Side-chain replacements in an antibody Fv against the Nannocystis SpoOM protein

The target is the SpoOM protein from Nannocystis, or possibly one domain of it: MSFIDRIKHAIVGNGEGIALRDLQTAVRAGEDLRGTLELVGGEHDVNLEGVLLRLDEERLIYDNPRHGDFDFWREAAAVTIPLGRSLAPGERLQVPVVLRLPPDLEPSATHRRYRVTAKLQASGRHPKASALVDVVA

The starting Fv, with VH and VL each numbered sequentially, is: VH: EVQLVQSGAEVKKPGESLKISCKGSGYDFTRFDIGWVRQMPGKGLEWMGMIRSQHVVPYYSEKFKVQVTISADKSISTAYLQWSSLKASDTAMYYCARIDVTNFNPLDYWGQGTLVTVSS VL: DIVMTQTPLSLSVTPGQPASISCRSSQSLLNRWQDNDLHWYLQKPGQSPQLLIYEASNRFSGVPDRFSGSGSGTDFTLKISRVEAEDVGVYYCMQVYDRNRTFGQGTKVEIK

Predicted complex (target, then binder):
């Protein structure tokens, strides 16, 4: 099994960073998608309530009446991971994350992509990080 | 480093065909999309359309749907924009840009542009 | 099409002073994440556009913190807290809410 570690740092306003690390690039329906969320503190202390982890499905509908929506993403799975702590300026925090995929989830295909997004629930700003995931049969 | 390198400037006559290229490097070409943007002389930016690099599926803005063809060859990490019959009104700068679908769909990296001049 | 309207179309600023650019859309750009599908770009003279702000308020990597974006729904603002000579160029907002993406007209910023 190969892991492609794709790091996205969203820099918002006061500098808090979020990235998905060690994320599985391929996962079967009905199994767990696992990874590590890295958080990096900005200029100020922030209170971390939790992380929303959501898998979205994009289906490209051939001949959409409005000529298709490029970013038509539908929620396929989600979980909220409670944190309940602060993050100091420059502090790095690593959070293991797990998302159970529905057992009837359709595999990735020509017109079907999946994206996992982690959205921070914190005081003030809500930075996000995302990665593409292959759902395999 | 992410780079998008476009083919060089073109001087053409009305009625001629043209295919310009945009080669991506420093990233996995199949995991990002490529957009095309026109800038007519002295004017602003216009969205032309895009292509999903993984499966070579193009999407066009309505204005450009019948005027150009967007394509790609993922084996060489290259997207293309082409005209079957150029018009003088096609004189413009053409940019390609990478679309990061995992980071809110911005055009995060841009090519240097290809100047196309169509004159009689 | 979603019409994007920028004001002003031209702005002349004394170095070190603030600048503010408005962008208004003909419909809400708020998506299902409750984020705004609105990005800001700068095209410096003779250069390709470069990404500054994504989703209305997030600075792209390497963008100085004197740049900030705000607003939601239909009304958006790009602010430069202290304009520097390197900030000269044309600023564009762009919606990515639907397939037929559209730019604003551009706002030319120059130093006086």
């Amino acid at each position: 099994m190969s892991f492609i570690d794709r790091i996205k740092h969203a820099i918002v306003g006061n500098g808090e960073g979020i990235a998905l690390r060690d994320l599985q690039t391929a996962v079967r329906a009905g199994e767990d998608l696992r990874g590590t969320l890295e958080l990096v503190g900005g200029e100020h202390d922030v209170n971390l309530e939790g992380v929303l982890l959501r898998l979205d499905e994009e289906r490209l509908i051939y001949d959409n009446p409005r000529h298709g929506d490029f970013d038509f993403w539908r929620e396929a799975a989600a979980v909220t991971i409670p944190l309940g702590r602060s993050l100091a300026p420059g502090e790095r925090l690593q959070v293991p994350v797990v998302l159970r995929l529905p057992p009837d989830l359709e595999p990735s295909a020509t017109h079907r992509r999946y994206r996992v997004t982690a959205k921070l629930q914190a005081s003030g700003r809500h930075p996000k990080a995302s990665a593409l995931v292959d759902v395999v049969a | 480093e992410v780079q998008l390198v476009q083919s060089g400037a073109e001087v053409k006559k009305p009625g001629e065909s043209l295919k310009i290229s945009c080669k991506g490097s420093g990233y996995d070409f199949t995991r990002f999309d490529i957009g095309w943007v026109r800038q007519m002389p002295g004017k602003g930016l216009e969205w032309m359309g895009m292509i999903r690099s993984q499966h070579v599926v193009p999407y066009y803005s309505e204005k450009f749907k019948v005027q150009v063809t967007i394509s790609a060859d993922k084996s060489i990490s290259t997207a293309y924009l082409q005209w079957s019959s150029l018009k003088a009104s096609d004189t413009a700068m053409y940019y390609c840009a990478r679309i990061d679908v995992t980071n809110f769909n911005p055009l995060d990296y841009w090519g240097q542009g290809t100047l196309v001049t169509v004159s009689s | 099409d979603i019409v994007m309207t920028q004001t002003p179309l031209s702005l002349s600023v004394t170095p070190g002073q603030p600048a503010s650019i408005s962008c208004r859309s003909s419909q809400s750009l708020l998506n299902r994440w409750q984020d705004n599908d609105l990005h800001w770009y700068l095209q410096k003279p003779g250069q390709s556009p470069q990404l500054l702000i994504y989703e209305a308020s997030n600075r792209f990597s390497g963008v100085p913190d004197r740049f900030s974006g705000s607003g939601s729904g239909t009304d958006f603002t790009l602010k430069i807290s202290r304009v520097e000579a390197e900030d000269v160029g044309v600023y564009y907002c762009m919606q990515v809410y639907d397939r037929n993406r559209t730019f604003g007209q551009g706002t030319k910023v120059e130093i006086k």

All structures and outcomes described here are computational predictions for the binding interface, and none has been measured.

Bearing the VH R31S + VL S57T replacements, the binder is predicted to bind with about the same strength, and the starting design remains the parent. VH Arg31 forms a salt bridge with target Asp134, lies against target Leu132 and hydrogen-bonds to its backbone, whereas serine only grazes Leu132. VL Ser57 hydrogen-bonds to target Arg125, which threonine hardly reaches. These polar contacts appear to contribute little.

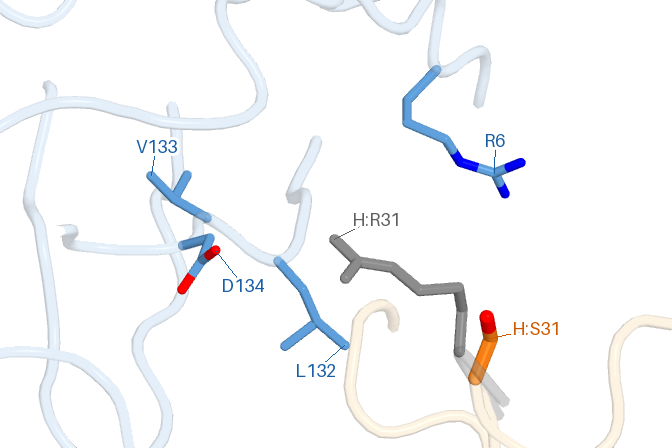
VH R31S, with the old side chain in gray, the new one in orange, and target Arg6, Leu132, Val133 and Asp134 in blue. Dashes in these pictures mark polar contacts in a single prediction; a bond that most other predictions lack is treated as absent in the text.

Under VL E55K, the modelled interface becomes weaker, so the parent is kept. VL Glu55, in CDR-L2, forms a salt bridge with target Lys128. With lysine in its place, the binder cannot be positioned reliably on the target. The likely cause is the charge reversal, which would turn an attraction into a repulsion.

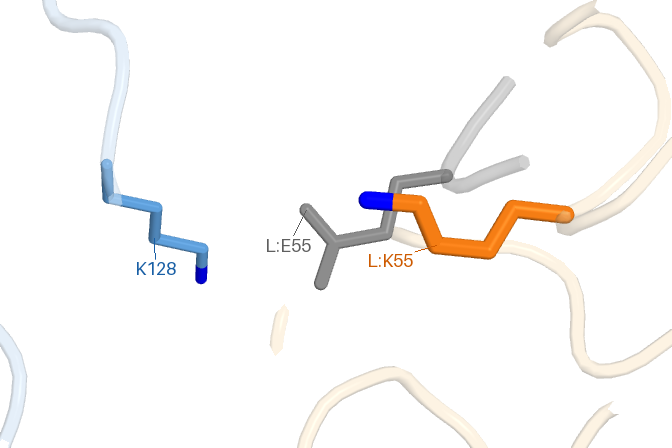
VL E55K, shown with target Lys128.

For the VH F32Y variant, the predicted affinity holds steady and the parent is unchanged. VH Phe32, in CDR-H1, only brushes target Lys8, and tyrosine makes no consistent contact. The added hydroxyl seems to find no partner at this edge of the interface.

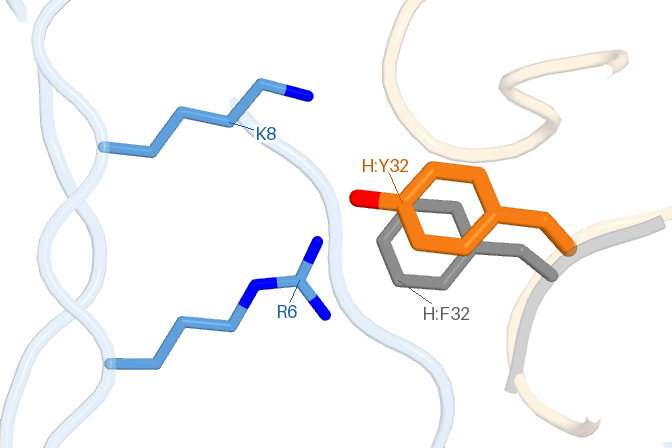
VH F32Y, shown with target Arg6 and Lys8.

With VL E55L + VL R101Y, the binder is expected to bind less strongly, and the pair is dropped. Leucine cannot keep the salt bridge from VL Glu55 to target Lys128, and tyrosine offers no lasting contact in place of the bridge from VL Arg101 to target Asp71. The binder also moves, and VL Asp35 loses its bridge to target Lys119. Lost charge pairing plausibly explains the decline, although the shares of the two replacements cannot be separated.

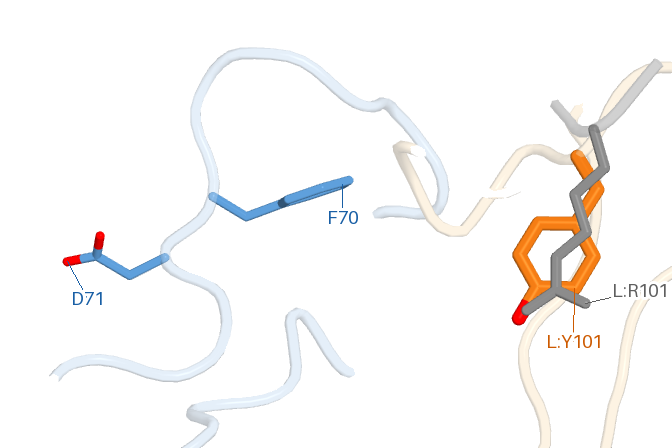
VL R101Y, shown with target Phe70 and Asp71.

Under VL R99K, the computed interface is neither stronger nor weaker, and the parent stays. VL Arg99, in CDR-L3, rests against target His67 and Phe70 and hydrogen-bonds to the His67 backbone. Lysine lies against target Pro65 and Phe72 instead, suggesting that a long, flexible side chain can find comparable contacts in more than one direction here.

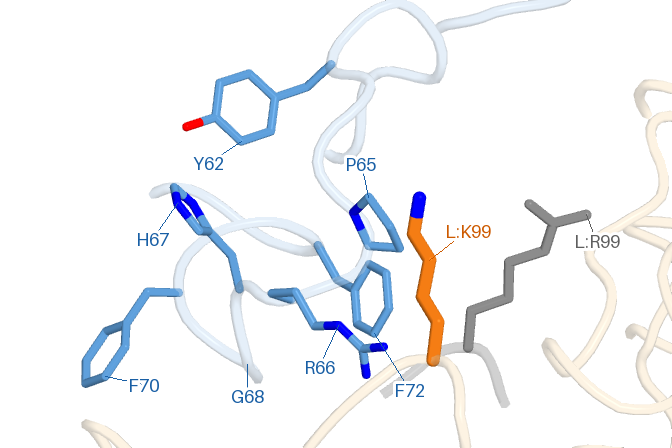
VL R99K, shown with target residues including Pro65, His67, Phe70 and Phe72.

For the VH F104Y variant, the predicted affinity is essentially unchanged, and the replacement is not carried forward. In CDR-H3, both VH Phe104 and its tyrosine counterpart lie against target Lys128, so the shared ring probably supplies what matters. VL Arg99 loses its contacts with target His67 at no evident cost.

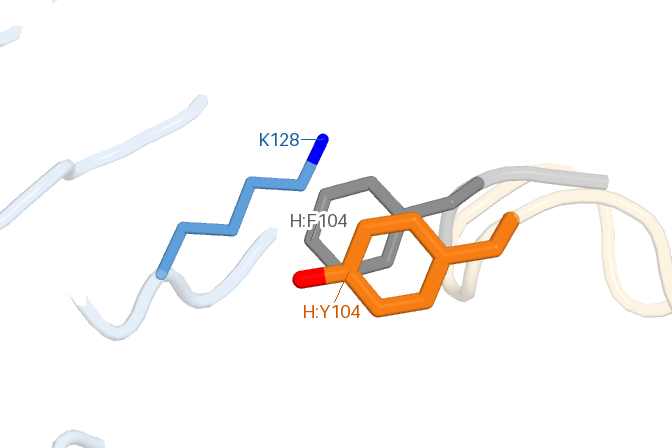
VH F104Y, shown with target Lys128.

Bearing VH V101F, the binder is predicted to bind about as strongly as the parent, which is retained. VH Val101 contacts target Arg113 and Leu132, and its backbone hydrogen-bonds to target Arg115. Phenylalanine preserves these interactions and also reaches target Trp73, but neighboring VH Thr102 loses its packing against target Ser130 and Ala131. The gains and losses from the larger side chain may simply cancel.

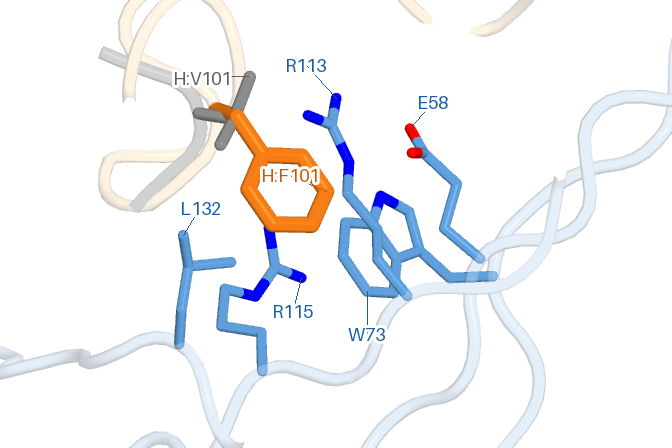
VH V101F, shown with target Glu58, Trp73, Arg113, Arg115 and Leu132.

Under VH R52F, the modelled interface becomes stronger, and this variant becomes the parent. VH Arg52, in CDR-H2, forms a salt bridge with target Glu58 and touches target Leu60, but it also presses against the positively charged target Arg113. Phenylalanine only skims Glu58 and Arg113. The binder settles differently, with VL Trp33 gaining contact with target Lys128 and VH Tyr59 leaving Leu60. Since the new ring touches so little, the benefit probably comes from relieved repulsion or from the repositioning, enough to outweigh the lost salt bridge.

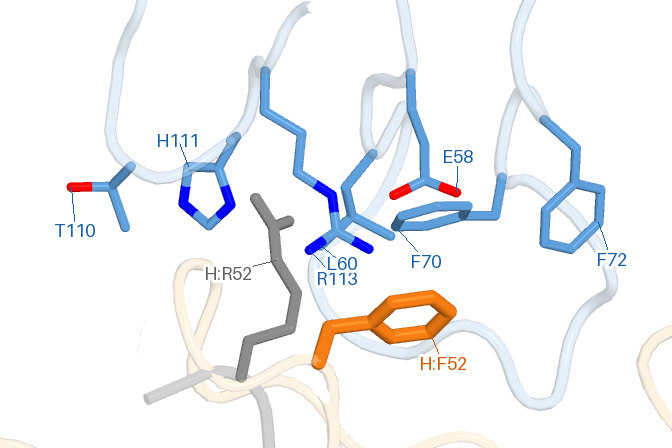
VH R52F, shown with target residues including Glu58, Leu60 and Arg113.

For the VH H55Y + VL R32Q variant, the predicted affinity improves greatly, and both replacements enter the parent. VH His55 lies against target Thr110, His111 and Arg112 and hydrogen-bonds to the Thr110 backbone. The longer tyrosine hydrogen-bonds to the side chain and backbone of target Glu58, and it nestles among that residue, Phe70, Thr110, His111 and Arg113. Nearby, VH Phe52 now meets target Phe72, and VH Tyr59 meets target Phe70.

In CDR-L1, VL Arg32 forms a salt bridge with target Asp56 and contacts target Trp73, but sits near the like charges of target Arg54 and Arg115. Glutamine gives up those interactions and hydrogen-bonds to Arg54. Better aromatic packing and reduced repulsion are both plausible contributors, and this round isolates neither.

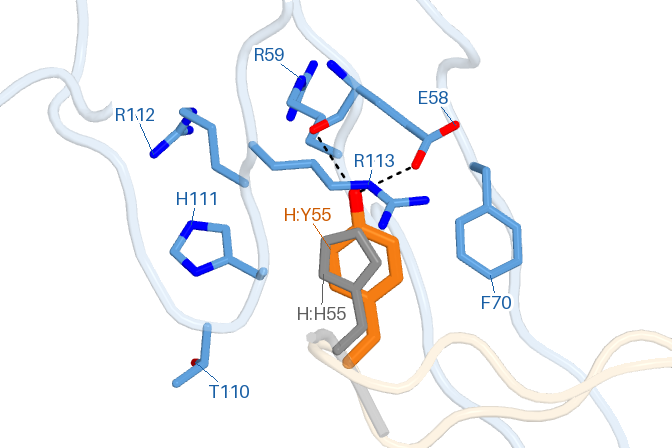
VH H55Y, shown with target residues including Glu58, Phe70, Thr110, His111 and Arg113.

With VH F104I + VL N58S, the binder is expected to bind far less strongly, and the parent is kept. In this parent, VH Phe104 spreads across target Arg115, Lys128 and Ser130, while isoleucine reaches only Lys128. VL residue 58 makes glancing contact with target Ile11 and Val12 as either asparagine or serine. The contacts point to the loss of the flat ring, which suits the long side chains of arginine and lysine, but neither replacement is tested alone.

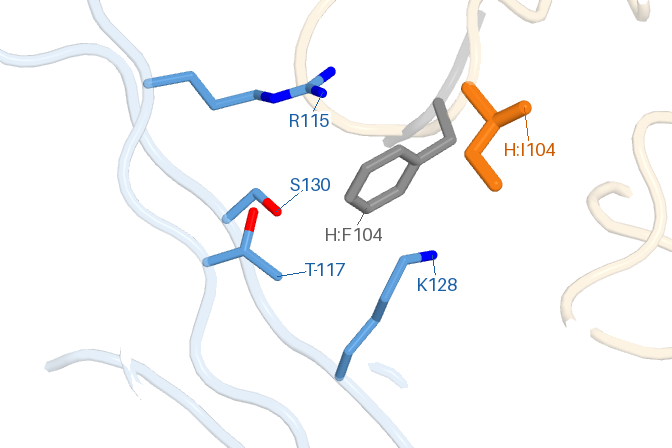
VH F104I, shown with target Arg115, Thr117, Lys128 and Ser130.

Under VH N103L, the computed interface becomes stronger, and the replacement joins the parent. VH Asn103 scarcely touches target Lys8, and leucine has no persistent target contact, so its own contacts do not explain the gain. Nearby VH Val101 now reaches target Trp73, which may indicate an indirect effect on how CDR-H3 sits.

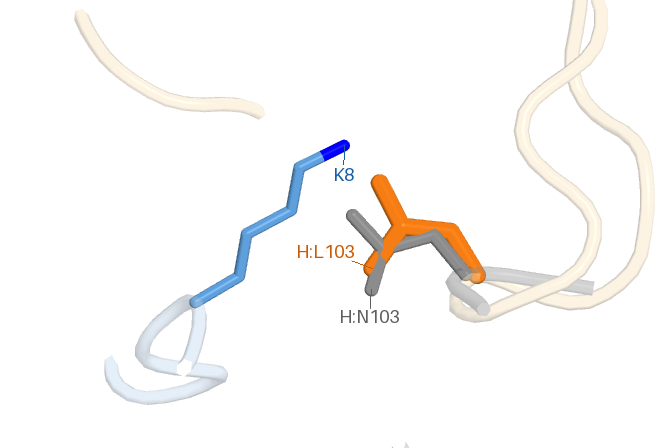
VH N103L, shown with target Lys8.

For the VL S57N variant, the predicted affinity holds steady and the parent stands. VL Ser57 is only marginally in touch with target Arg125 in this parent, and asparagine makes similarly faint contact with target Gly13 and Arg125. Exchanging small polar side chains at this peripheral site appears to matter little.

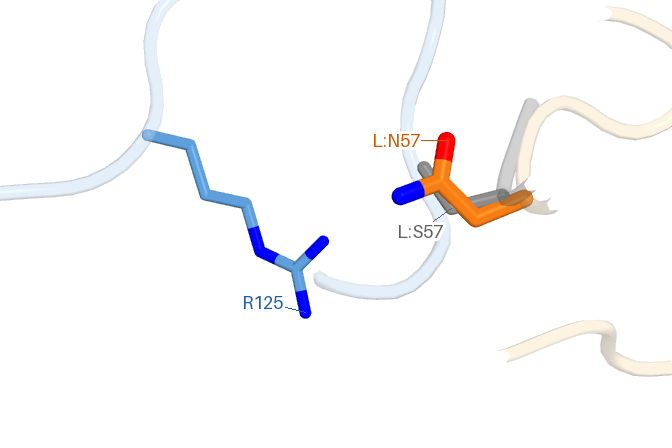
VL S57N, shown with target Arg125.

Bearing VH D100A + VL F60I, the binder is predicted to bind much less strongly, and neither replacement is kept. Alanine removes the salt bridge from VH Asp100 to target Lys8, while VL residue 60 has no stable target contact in either form. The binder shifts: VH Phe52 trades target Phe72 for Leu60, and VH Gln54 loses its hydrogen bonds to the backbone of target Ala109 and Arg112. The lost salt bridge is the most direct explanation, although an indirect effect of VL F60I cannot be excluded.

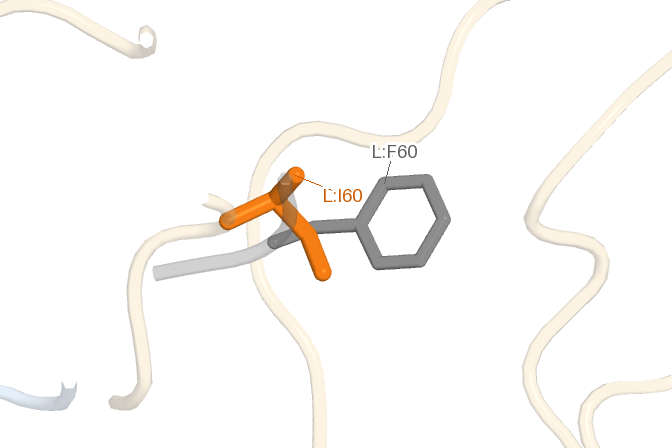
VL F60I, with no target residue close enough to be drawn.

Under VL S57R, the modelled interface is about as strong as before, and the parent is unchanged. Where VL Ser57 hardly reaches target Arg125, arginine lies against it, bringing like charges together. Added contact may offset the repulsion, or the position may simply have little influence, as the threonine and asparagine variants also suggest.

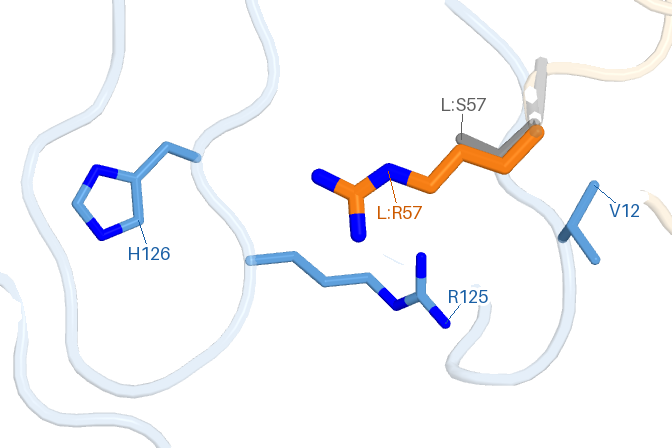
VL S57R, shown with target Val12, Arg125 and His126.

For the VH P58G variant, the computed affinity stays level, and proline is retained. VH Pro58, in CDR-H2, lightly brushes the target from Pro65 to Gly68, and glycine brushes only Pro65 and Arg66. Neither these faint contacts nor the rigidity of proline seems important to the interface.

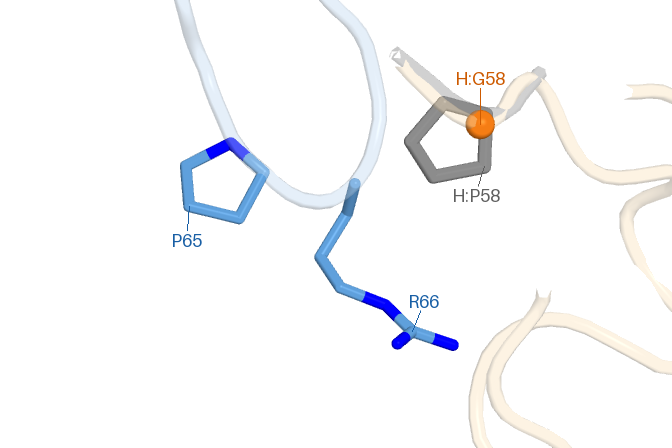
VH P58G, shown with target Pro65 and Arg66.

With VH V57A, the binder is expected to bind with much the same strength, so the parent remains. VH Val57 sits loosely beside target Leu60, Asp63, His67, Gly68 and Phe70. The smaller alanine fits against Leu60, and VH Tyr59 gains contact with target Phe72, but this local rearrangement brings no clear advantage.

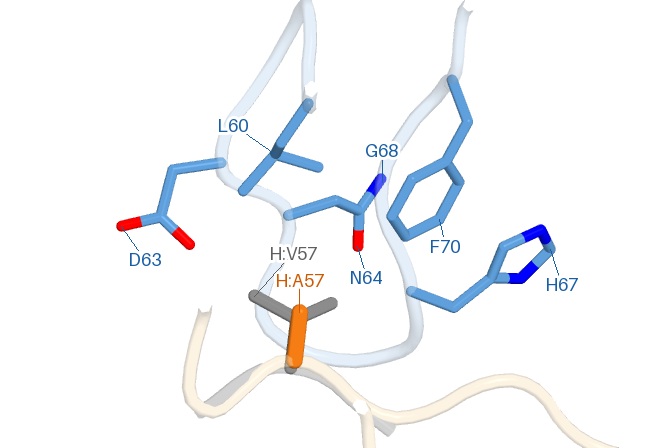
VH V57A, shown with target residues including Leu60, Asp63, His67 and Phe70.

The best design overall carries VH R52F + VH H55Y + VH N103L + VL R32Q. Its interface is modelled with confidence, and it is predicted to bind far more strongly than the starting design. Its sequence is: VH: EVQLVQSGAEVKKPGESLKISCKGSGYDFTRFDIGWVRQMPGKGLEWMGMIFSQYVVPYYSEKFKVQVTISADKSISTAYLQWSSLKASDTAMYYCARIDVTLFNPLDYWGQGTLVTVSS VL: DIVMTQTPLSLSVTPGQPASISCRSSQSLLNQWQDNDLHWYLQKPGQSPQLLIYEASNRFSGVPDRFSGSGSGTDFTLKISRVEAEDVGVYYCMQVYDRNRTFGQGTKVEIK

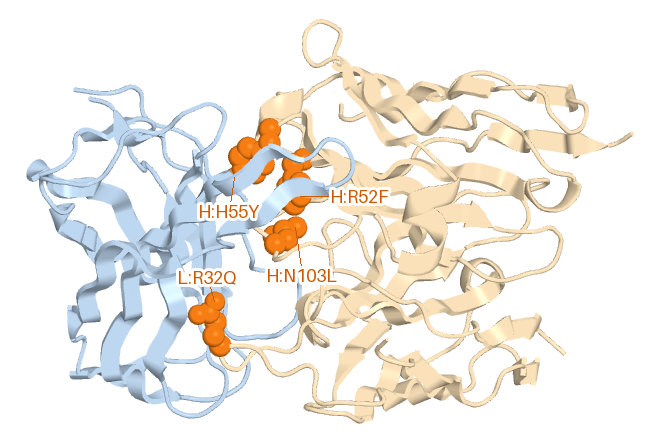
The whole final complex, with the target in pale blue, the binder in pale orange and the side chains that differ from the start as orange spheres.

Against this largely basic target surface, the predictions favor acidic side chains opposite its lysines and arginines. VH Asp100 pairs with target Lys8, VH Asp33 with target Arg113, VL Asp35 with target Lys119 and Lys128, and VL Glu55 with target Lys128. Every variant lacking VL Glu55 or VH Asp100 fares worse, although only VL E55K is a single replacement. Where a binder arginine crowds target arginines, the favored designs have a neutral residue even at the cost of a salt bridge: phenylalanine at VH 52 and, as part of a pair of replacements, glutamine at VL 32.

The predictions also favor aromatic side chains with broad contact: VH Tyr55 between target Glu58, Phe70 and Arg113, VH Phe104 across target Arg115, Lys128 and Ser130, and the unvaried VL Trp33 against target Arg54, Thr117 and Lys119. In CDR-H3, VH Val101 and Thr102 supply backbone hydrogen bonds, and leucine is preferred to asparagine at VH 103. VH 31, 32, 57, 58 and 101 and VL 57 and 99 tolerate the replacements tried without a predicted gain. The changes to avoid are a positive charge at VH 52 or VL 55 and, more tentatively, removal of the acid at VH 100 or of the aromatic ring at VH 104.